Reading a nanobody interface on TniB, one design at a time

The target is the TniB protein from Burkholderiales, and the sequence used here may be one domain of it: MISRYTPLEIPRWRESKGLRRLLAASERVLPLRKPSDFARREIVQFILSASGGLTVEISTMLNNAAELAIRNGDELIDMTHLEHVCRTTQ
The binder is a nanobody, which starts from this sequence: QVQLVQSGGGLVQAGGSLRLSCAASVRISDFLLMGWYRQAPGKQRELVADIFYTGSTYYADSGKGRFTISRDNAKNTVYLQMNRLKPEDTAVYYCHAKEKGYYSEVAWGQGTQVTVSS

A model of the two together, with the target as the first chain:
Amino acid sequence: MISRYTPLEIPRWRESKGLRRLLAASERVLPLRKPSDFARREIVQFILSASGGLTVEISTMLNNAAELAIRNGDELIDMTHLEHVCRTTQ
Amino acid sequence: QVQLVQSGGGLVQAGGSLRLSCAASVRISDFLLMGWYRQAPGKQRELVADIFYTGSTYYADSGKGRFTISRDNAKNTVYLQMNRLKPEDTAVYYCHAKEKGYYSEVAWGQGTQVTVSS
């Protein structure tokens, strides 16, 4: 059912130069020893599919993956970390 | 509203095989992942296997080497082939599907009993 007024839709990222810049900026603030290279196509595609393109979900997903990598003693985030945090959410 | 309809299961002797099926009411390529959990009496529900939309698969240690998850996009169905079944595999098996989105909801099938006799 759609109300008479539709709330403003929260913007969603699509594959873009802007998204790659967001991911690069996110990587710089993560406390990991080696670059994870979030801008590579495999990771961008997964992040968009898993987050629906919402900035807050992207940030949460990456922070949880970083926490997992740190707990495991891993030096970077790869697809296995990203898949794991998506599997365990909800 | 996503519907997951399970089939397969039943009673089998140890060493036997079963194939579980889970048919979705929507295209399964639209999910982030689909898979199977199981719950034995008095135990917590545990992940058995899942498959991401990319084709990447995961198997819990309890079934690794004996279970194979696969999918048929044309039939909107995911399969769990279970070989060399053991009495400890006895449980209710639940299909699940997670929509794309980090906080997206998970749909569950109705459950099917698998009973492995010694």
The structures and binding effects described below, plausible as they may be, are all computed predictions, and none has been measured.

Problem: The first design makes two edits to the starting nanobody, which serves as the reference. In CDR1, L32 lies against the target's A50, and it becomes V. In CDR2, S56 hydrogen-bonds to the target's E83, and it becomes Y. Would the L32V/S56Y variant be a stronger or a weaker candidate for binding the target?

Solution: Weaker, it seems, and by a large predicted margin, so the reference stays as it is. The model no longer settles on a trustworthy placement for the nanobody, so there are no new contacts to read. Y is far bulkier than S, and crowding near E83 is one possible cause. But the edits come together, and the smaller V at 32 may share the blame.

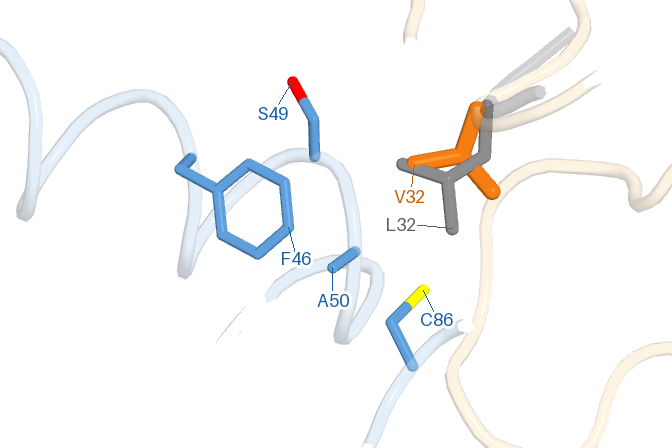
Close-up of L32V, with the old side chain in gray, the new one in orange and the target's F46, S49, A50 and C86 in blue. Dashes in these pictures mark polar contacts in a single prediction; the text counts only contacts that most of the models share.

Problem: The next design changes one residue of the reference. K100, in CDR3, rests against the target's S49, and the edit is K100T. Assess whether K100T damages binding to the target.

Solution: It does; predicted binding suffers, plainly though not drastically, and the reference is kept. T100 still rests against S49, so the listed contact survives and can't explain the loss. What does change is that a long, positively charged side chain gives way to a short, neutral one, and the drop probably reflects that.

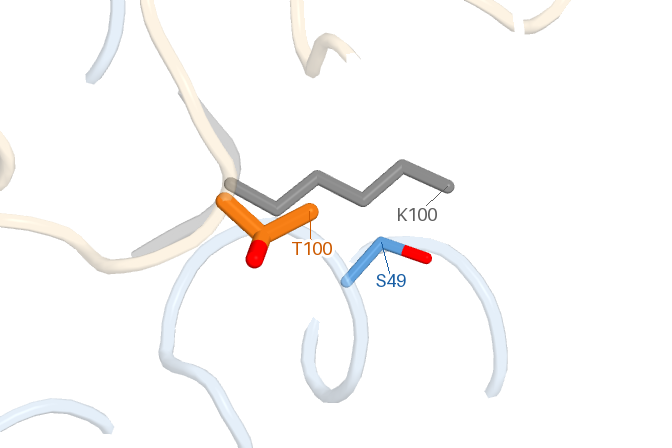
Close-up of K100T beside the target's S49.

Problem: Two CDR2 residues of the reference change in this design. F52 lies against the target's F46, E83 and C86, while Y58 lies against its R87. The edits are F52H and Y58S. Can you tell me, please, whether binding to the target gets worse or better with the F52H/Y58S variant?

Solution: Worse, most likely, and the predicted drop is large. The reference stands. The predicted complex loses its definition, so neither H52 nor S58 can be given reliable contacts. H is more polar than F, and S has no ring to lay against R87, so the pair probably gives up much of the contact surface of CDR2. The design can't say which edit costs more.

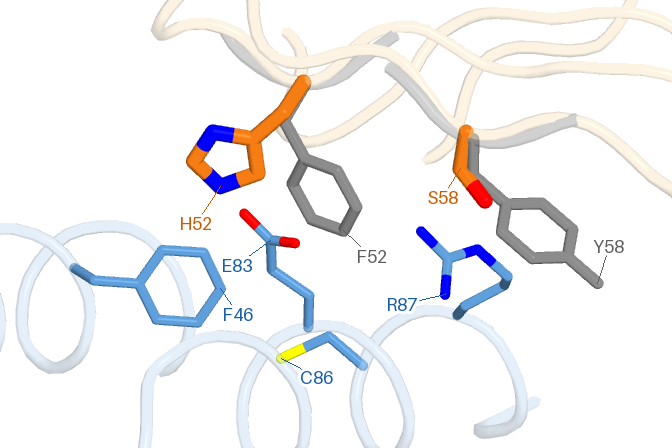
Close-up of F52H and Y58S, with the variant laid onto the earlier design's pose, near the target's F46, E83, C86 and R87.

Problem: Y102 is the busiest CDR3 residue in the reference. Its backbone hydrogen-bonds with the target's A50 and E57. Its side chain lies against E57, T60, M61, V85, C86 and T89, and also hydrogen-bonds to N64 and T89. The edit is Y102F, which removes only the hydroxyl. Describe the change in predicted affinity resulting from Y102F.

Solution: Predicted affinity holds steady, and the reference is unchanged. F102 keeps the backbone bonds and all the packing, and loses only the side chain's hydrogen bonds to N64 and T89. The hydroxyl, it appears, adds little here, and the ring and backbone seem to be enough.

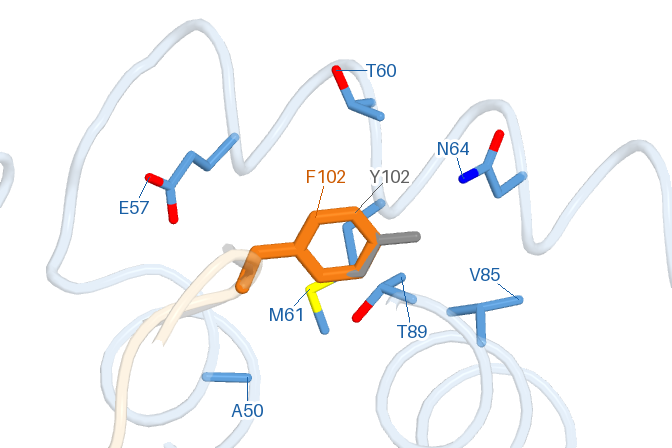
Close-up of Y102F among the target's A50, E57, T60, M61, N64, V85 and T89.

Problem: This design returns to two positions already seen. In the reference, F52 in CDR2 touches the target's F46, E83 and C86, and Y102 in CDR3 has the many contacts just described. The edits are F52G and Y102V. Would the F52G/Y102V variant be a stronger or a weaker candidate for binding the target?

Solution: Weaker, it seems, with a large predicted loss, and the reference holds its place. No dependable pose comes out of the model, so the new contacts are unknown. Both edits remove an aromatic ring, and G leaves no side chain at all at 52, so a loss of hydrophobic surface is the likely reason. How the damage divides between the two stays open.

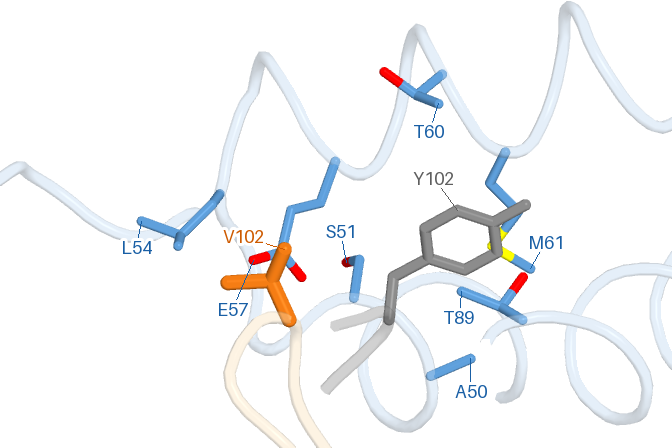
Close-up of Y102V, with the variant laid onto the earlier design's pose, near the target's A50, S51, L54, E57, T60, M61 and T89.

Problem: Here one edit falls in CDR1 and one in CDR2. L33 only grazes the target's R87 in the reference. Y53 lies against the target's F46 and S49 and hydrogen-bonds to S49. The edits are L33D and Y53T. Assess whether L33D/Y53T damages binding to the target.

Solution: It does; predicted binding suffers badly, and the reference is retained. Once again the model gives no placement firm enough to read contacts from. The pair swaps a greasy side chain for a charged one and a large ring for a small side chain, so lost hydrophobic contact is a fair guess. Neither edit is tested alone.

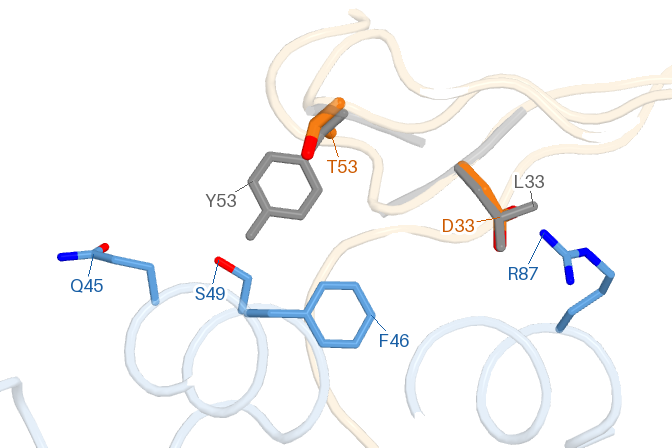
Close-up of Y53T and L33D, with the variant laid onto the earlier design's pose, near the target's Q45, F46, S49 and R87.

Problem: G101, in CDR3, has no side chain, but in the reference its backbone hydrogen-bonds with the backbones of the target's S49 and A50. The edit is G101S. Can you tell me, please, whether binding to the target gets worse or better with the G101S variant?

Solution: Most likely neither; the prediction is about level, and the reference remains. The contacts alone would suggest otherwise, because S101 loses the backbone bonds and only brushes S49, A50 and E57. They don't explain the steady result. At most, one can infer that a side chain as small as S is tolerated here.

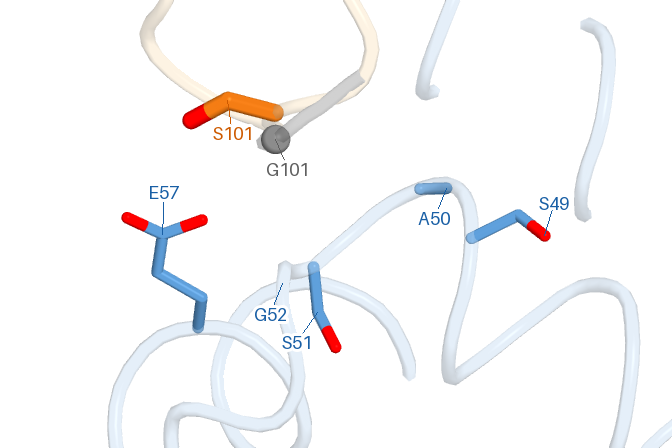
Close-up of G101S near the target's S49, A50, S51, G52 and E57.

Problem: Y58, in CDR2, lies against the target's R87 in the reference, and S104, in CDR3, has no steady contact with the target. The edits are Y58H and S104T. Describe the change in predicted affinity resulting from Y58H/S104T.

Solution: Predicted affinity rises, and this design becomes the new reference. H58 still lies against R87, and T104 now lightly touches the target's Q90. Elsewhere, the framework residue L47 loses its contact with R87, and G101 loses its backbone bond with A50, so the contact list doesn't account for the gain. H is aromatic like Y, which may be why the contact with R87 survives. The credit can't be split between the two edits.

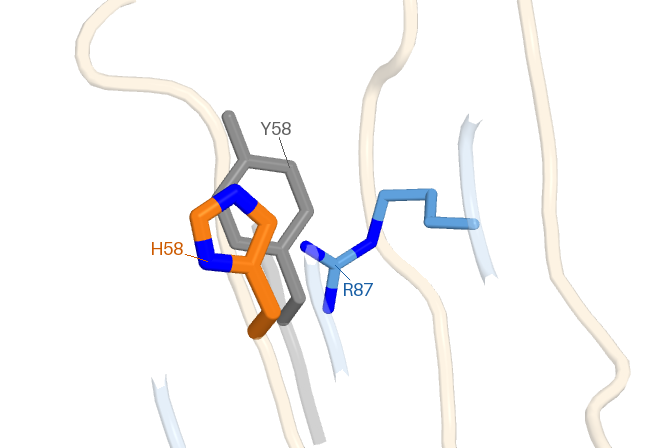
Close-up of Y58H beside the target's R87.

Problem: Two CDR3 residues change in the new reference. K100 rests against the target's S49, and Y103 lies against its E57. The edits are K100R and Y103L. Would the K100R/Y103L variant be a stronger or a weaker candidate for binding the target?

Solution: Stronger, it seems, so the predicted gain makes this design the reference. R100 keeps the positive charge and the contact with S49. L103 leaves E57 and settles against M61, C86 and T89, where a greasy side chain plausibly suits M61 and C86 better. F52 regains contact with C86, and the side chain of K98 now hydrogen-bonds to the backbone of C86 and R87. In exchange, Y102 gives up its backbone bonds to A50 and E57 and its packing on E57. Which edit drives the gain is not shown.

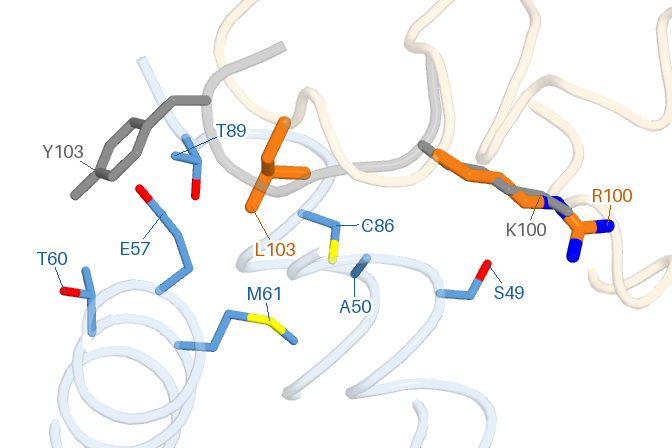
Close-up of Y103L and K100R near the target's S49, A50, E57, T60, M61, C86 and T89.

Problem: In the reference, Y53 of CDR2 lies against the target's F46 and S49, and L103 of CDR3 lies against M61, C86 and T89. The edits are Y53N and L103F. Assess whether Y53N/L103F damages binding to the target.

Solution: It does; predicted binding suffers plainly, and the reference is kept. The whole pose shifts. N53 hydrogen-bonds to S49 but no longer packs on F46, and F103 moves over to E57 and T60. Y102 recovers its backbone bonds to A50 and E57 and its packing on E57, but K98 loses its bonds to C86 and R87, and R100 leaves S49. F is bulkier than L, which may help push the loop aside, though the edit at 53 could matter as much.

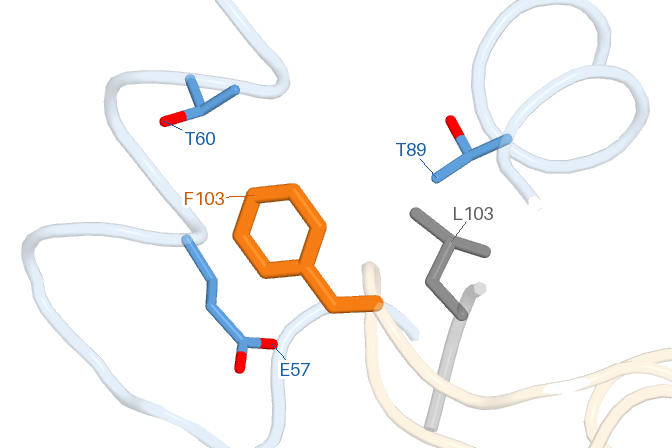
Close-up of L103F, with the old binder laid onto the new pose, near the target's E57, T60 and T89.

Problem: K98 sits at the start of CDR3, and in the reference its side chain hydrogen-bonds to the backbone of the target's C86, R87 and T89. The single edit is K98G. Can you tell me, please, whether binding to the target gets worse or better with the K98G variant?

Solution: Worse, most likely, and the predicted fall is large. The reference stays. G98 merely skims Q90. R100 also loses S49, and L103 loses C86 and T89. With no side chain, G can't make the bonds K98 made, and that is the likely root of the loss. Because this edit stands alone, the effect belongs to position 98.

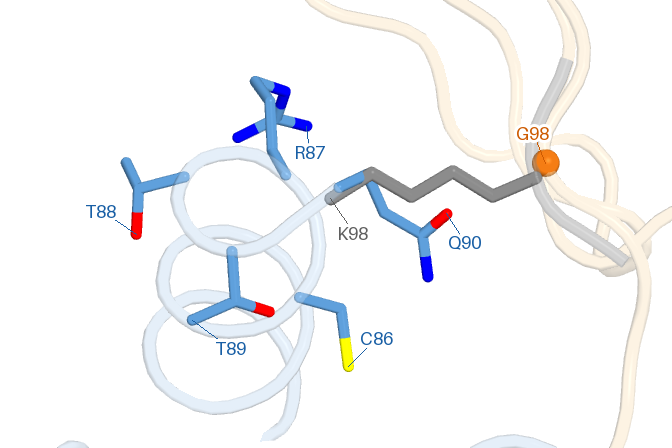
Close-up of K98G near the target's C86, R87, T88, T89 and Q90.

Problem: E105, late in CDR3, makes no steady contact with the target in the reference. The edit is E105S, which removes a negative charge. Describe the change in predicted affinity resulting from E105S.

Solution: Predicted affinity holds steady, and the reference doesn't change. S105 makes no steady contact either. The position seems to lie outside the working interface, so losing its charge costs nothing visible.

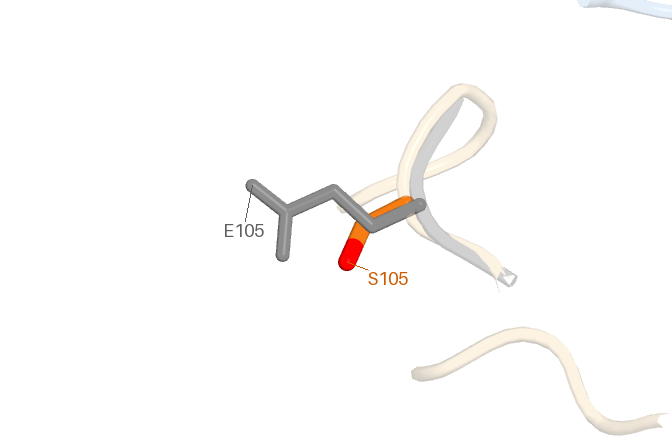
Close-up of E105S, with no target residue close enough to be drawn.

Problem: Since the pose changed, Y102 in CDR3 does little more than graze the target's A50. The edit is Y102R, a ring exchanged for a long, positively charged side chain. Would the Y102R variant be a stronger or a weaker candidate for binding the target?

Solution: Stronger, it seems, and with that predicted improvement the design becomes the reference. R102 touches A50 as lightly as Y102 did, so the contacts don't explain the gain. What can be said is that the ring, so well placed in the starting pose, no longer seems to be needed in this one.

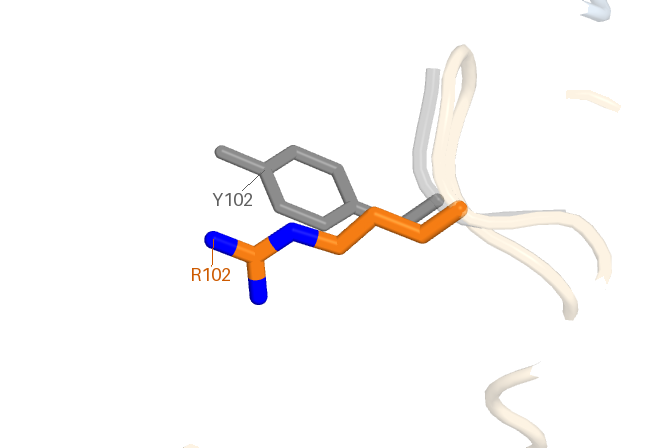
Close-up of Y102R, with no target residue close enough to be drawn.

Problem: L103, in CDR3, lies against the target's A50, C86 and T89 in the current reference. The edit is L103M. Assess whether L103M damages binding to the target.

Solution: It doesn't; predicted binding is stable, and the reference is kept. M103 holds on to A50 and C86, and trades T89 for M61. Both side chains are unbranched by any ring, greasy and similar in size, which probably explains why one stands in for the other.

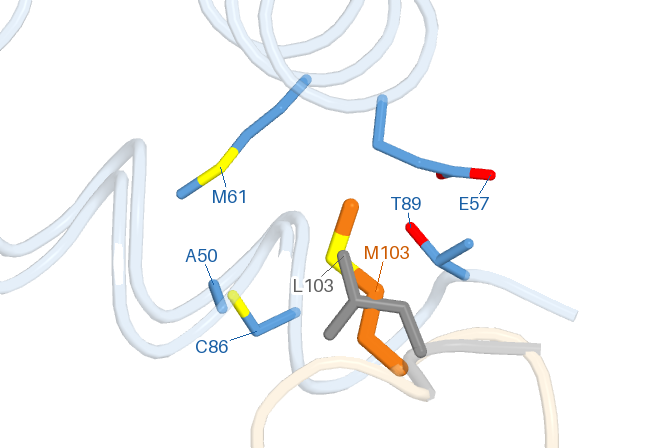
Close-up of L103M near the target's A50, E57, M61, C86 and T89.

Problem: Y53 in CDR2 lies against the target's F46 and S49 in the reference, and L103 in CDR3 against A50, C86 and T89. The edits are Y53I and L103F. Can you tell me, please, whether binding to the target gets worse or better with the Y53I/L103F variant?

Solution: Worse, most likely, by a plain predicted margin, so the reference stands. F103 actually gains partners: it adds E57, T60 and M61, and its backbone bonds with A50. L32 also reaches F46, and R102 forms a backbone bond with A50. But I53 only skims S49, K98 loses its bond to R87, R100 loses its hydrogen bond to S49, and T104 leaves Q90. More contact at one residue evidently doesn't make up for losses around it. I has no ring to offer F46, which may contribute, but the pair can't be separated.

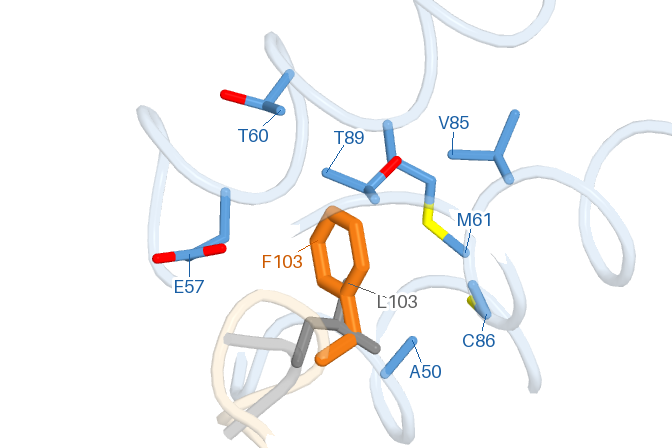
Close-up of L103F near the target's A50, E57, T60, M61, V85, C86 and T89.

Problem: Y53 again lies against the target's F46 and S49 in the reference, and T104 in CDR3 lies against Q90. The edits are Y53F and T104D. Describe the change in predicted affinity resulting from Y53F/T104D.

Solution: Predicted affinity falls, and by a lot, leaving the reference in place. F53 keeps both of its contacts, while D104 hardly meets Q90. That points towards the new negative charge at 104 as the more likely culprit, but without either edit tested alone it remains a suspicion.

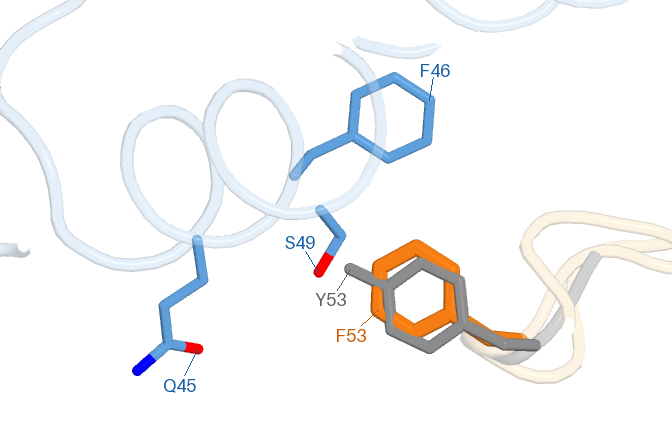
Close-up of Y53F near the target's Q45, F46 and S49.

The best design overall is therefore the Y102R one, which carries Y58H, S104T, K100R, Y103L and Y102R relative to the start. It is predicted to bind far more strongly than the starting nanobody. Its sequence is: QVQLVQSGGGLVQAGGSLRLSCAASVRISDFLLMGWYRQAPGKQRELVADIFYTGSTHYADSGKGRFTISRDNAKNTVYLQMNRLKPEDTAVYYCHAKERGRLTEVAWGQGTQVTVSS

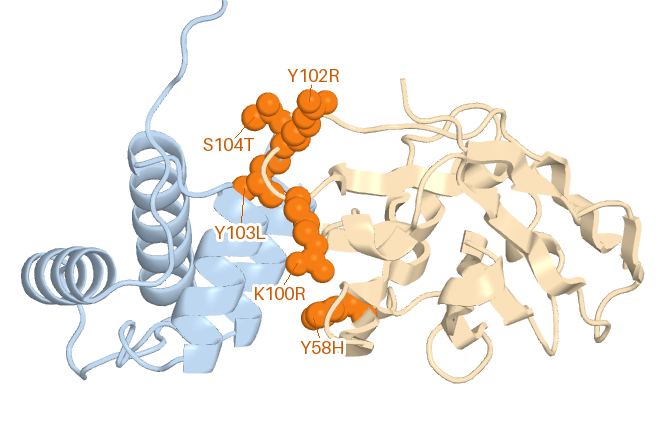
The whole final complex, with the target in pale blue, the binder in pale orange and the side chains that differ from the start as orange spheres.

What does this target want from a binder? The predictions favor a K at 98, whose side chain bonds to the backbone of the target's C86, R87 and T89; removing it alone is very costly. They favor a long, positively charged side chain at 100, beside S49: T alone is worse there, and R belongs to a pair that gains. At 103, near C86, they favor a flexible, greasy L or M. F appears there only in losing pairs, each time with an edit at 53, so the case against it is incomplete.

In CDR2, F52 against F46, E83 and C86 and Y53 against F46 and S49 look worth keeping. Every design that changes either one loses, though always with a second edit alongside. At 58, an aromatic Y or H meets R87, while S appears only in a losing pair. D50 forms a salt bridge with R87 in both the starting and final designs and is never tested, so leaving it alone is the cautious choice.

Position 102 depends on the pose: F matches Y at the start, and R improves on Y later, for reasons the contacts don't show. G101S and E105S are each neutral in the prediction. The things to avoid are small or polar replacements for the CDR2 rings, the loss of positive charge at 98 or 100, and, more tentatively, an acidic residue at 33 or 104.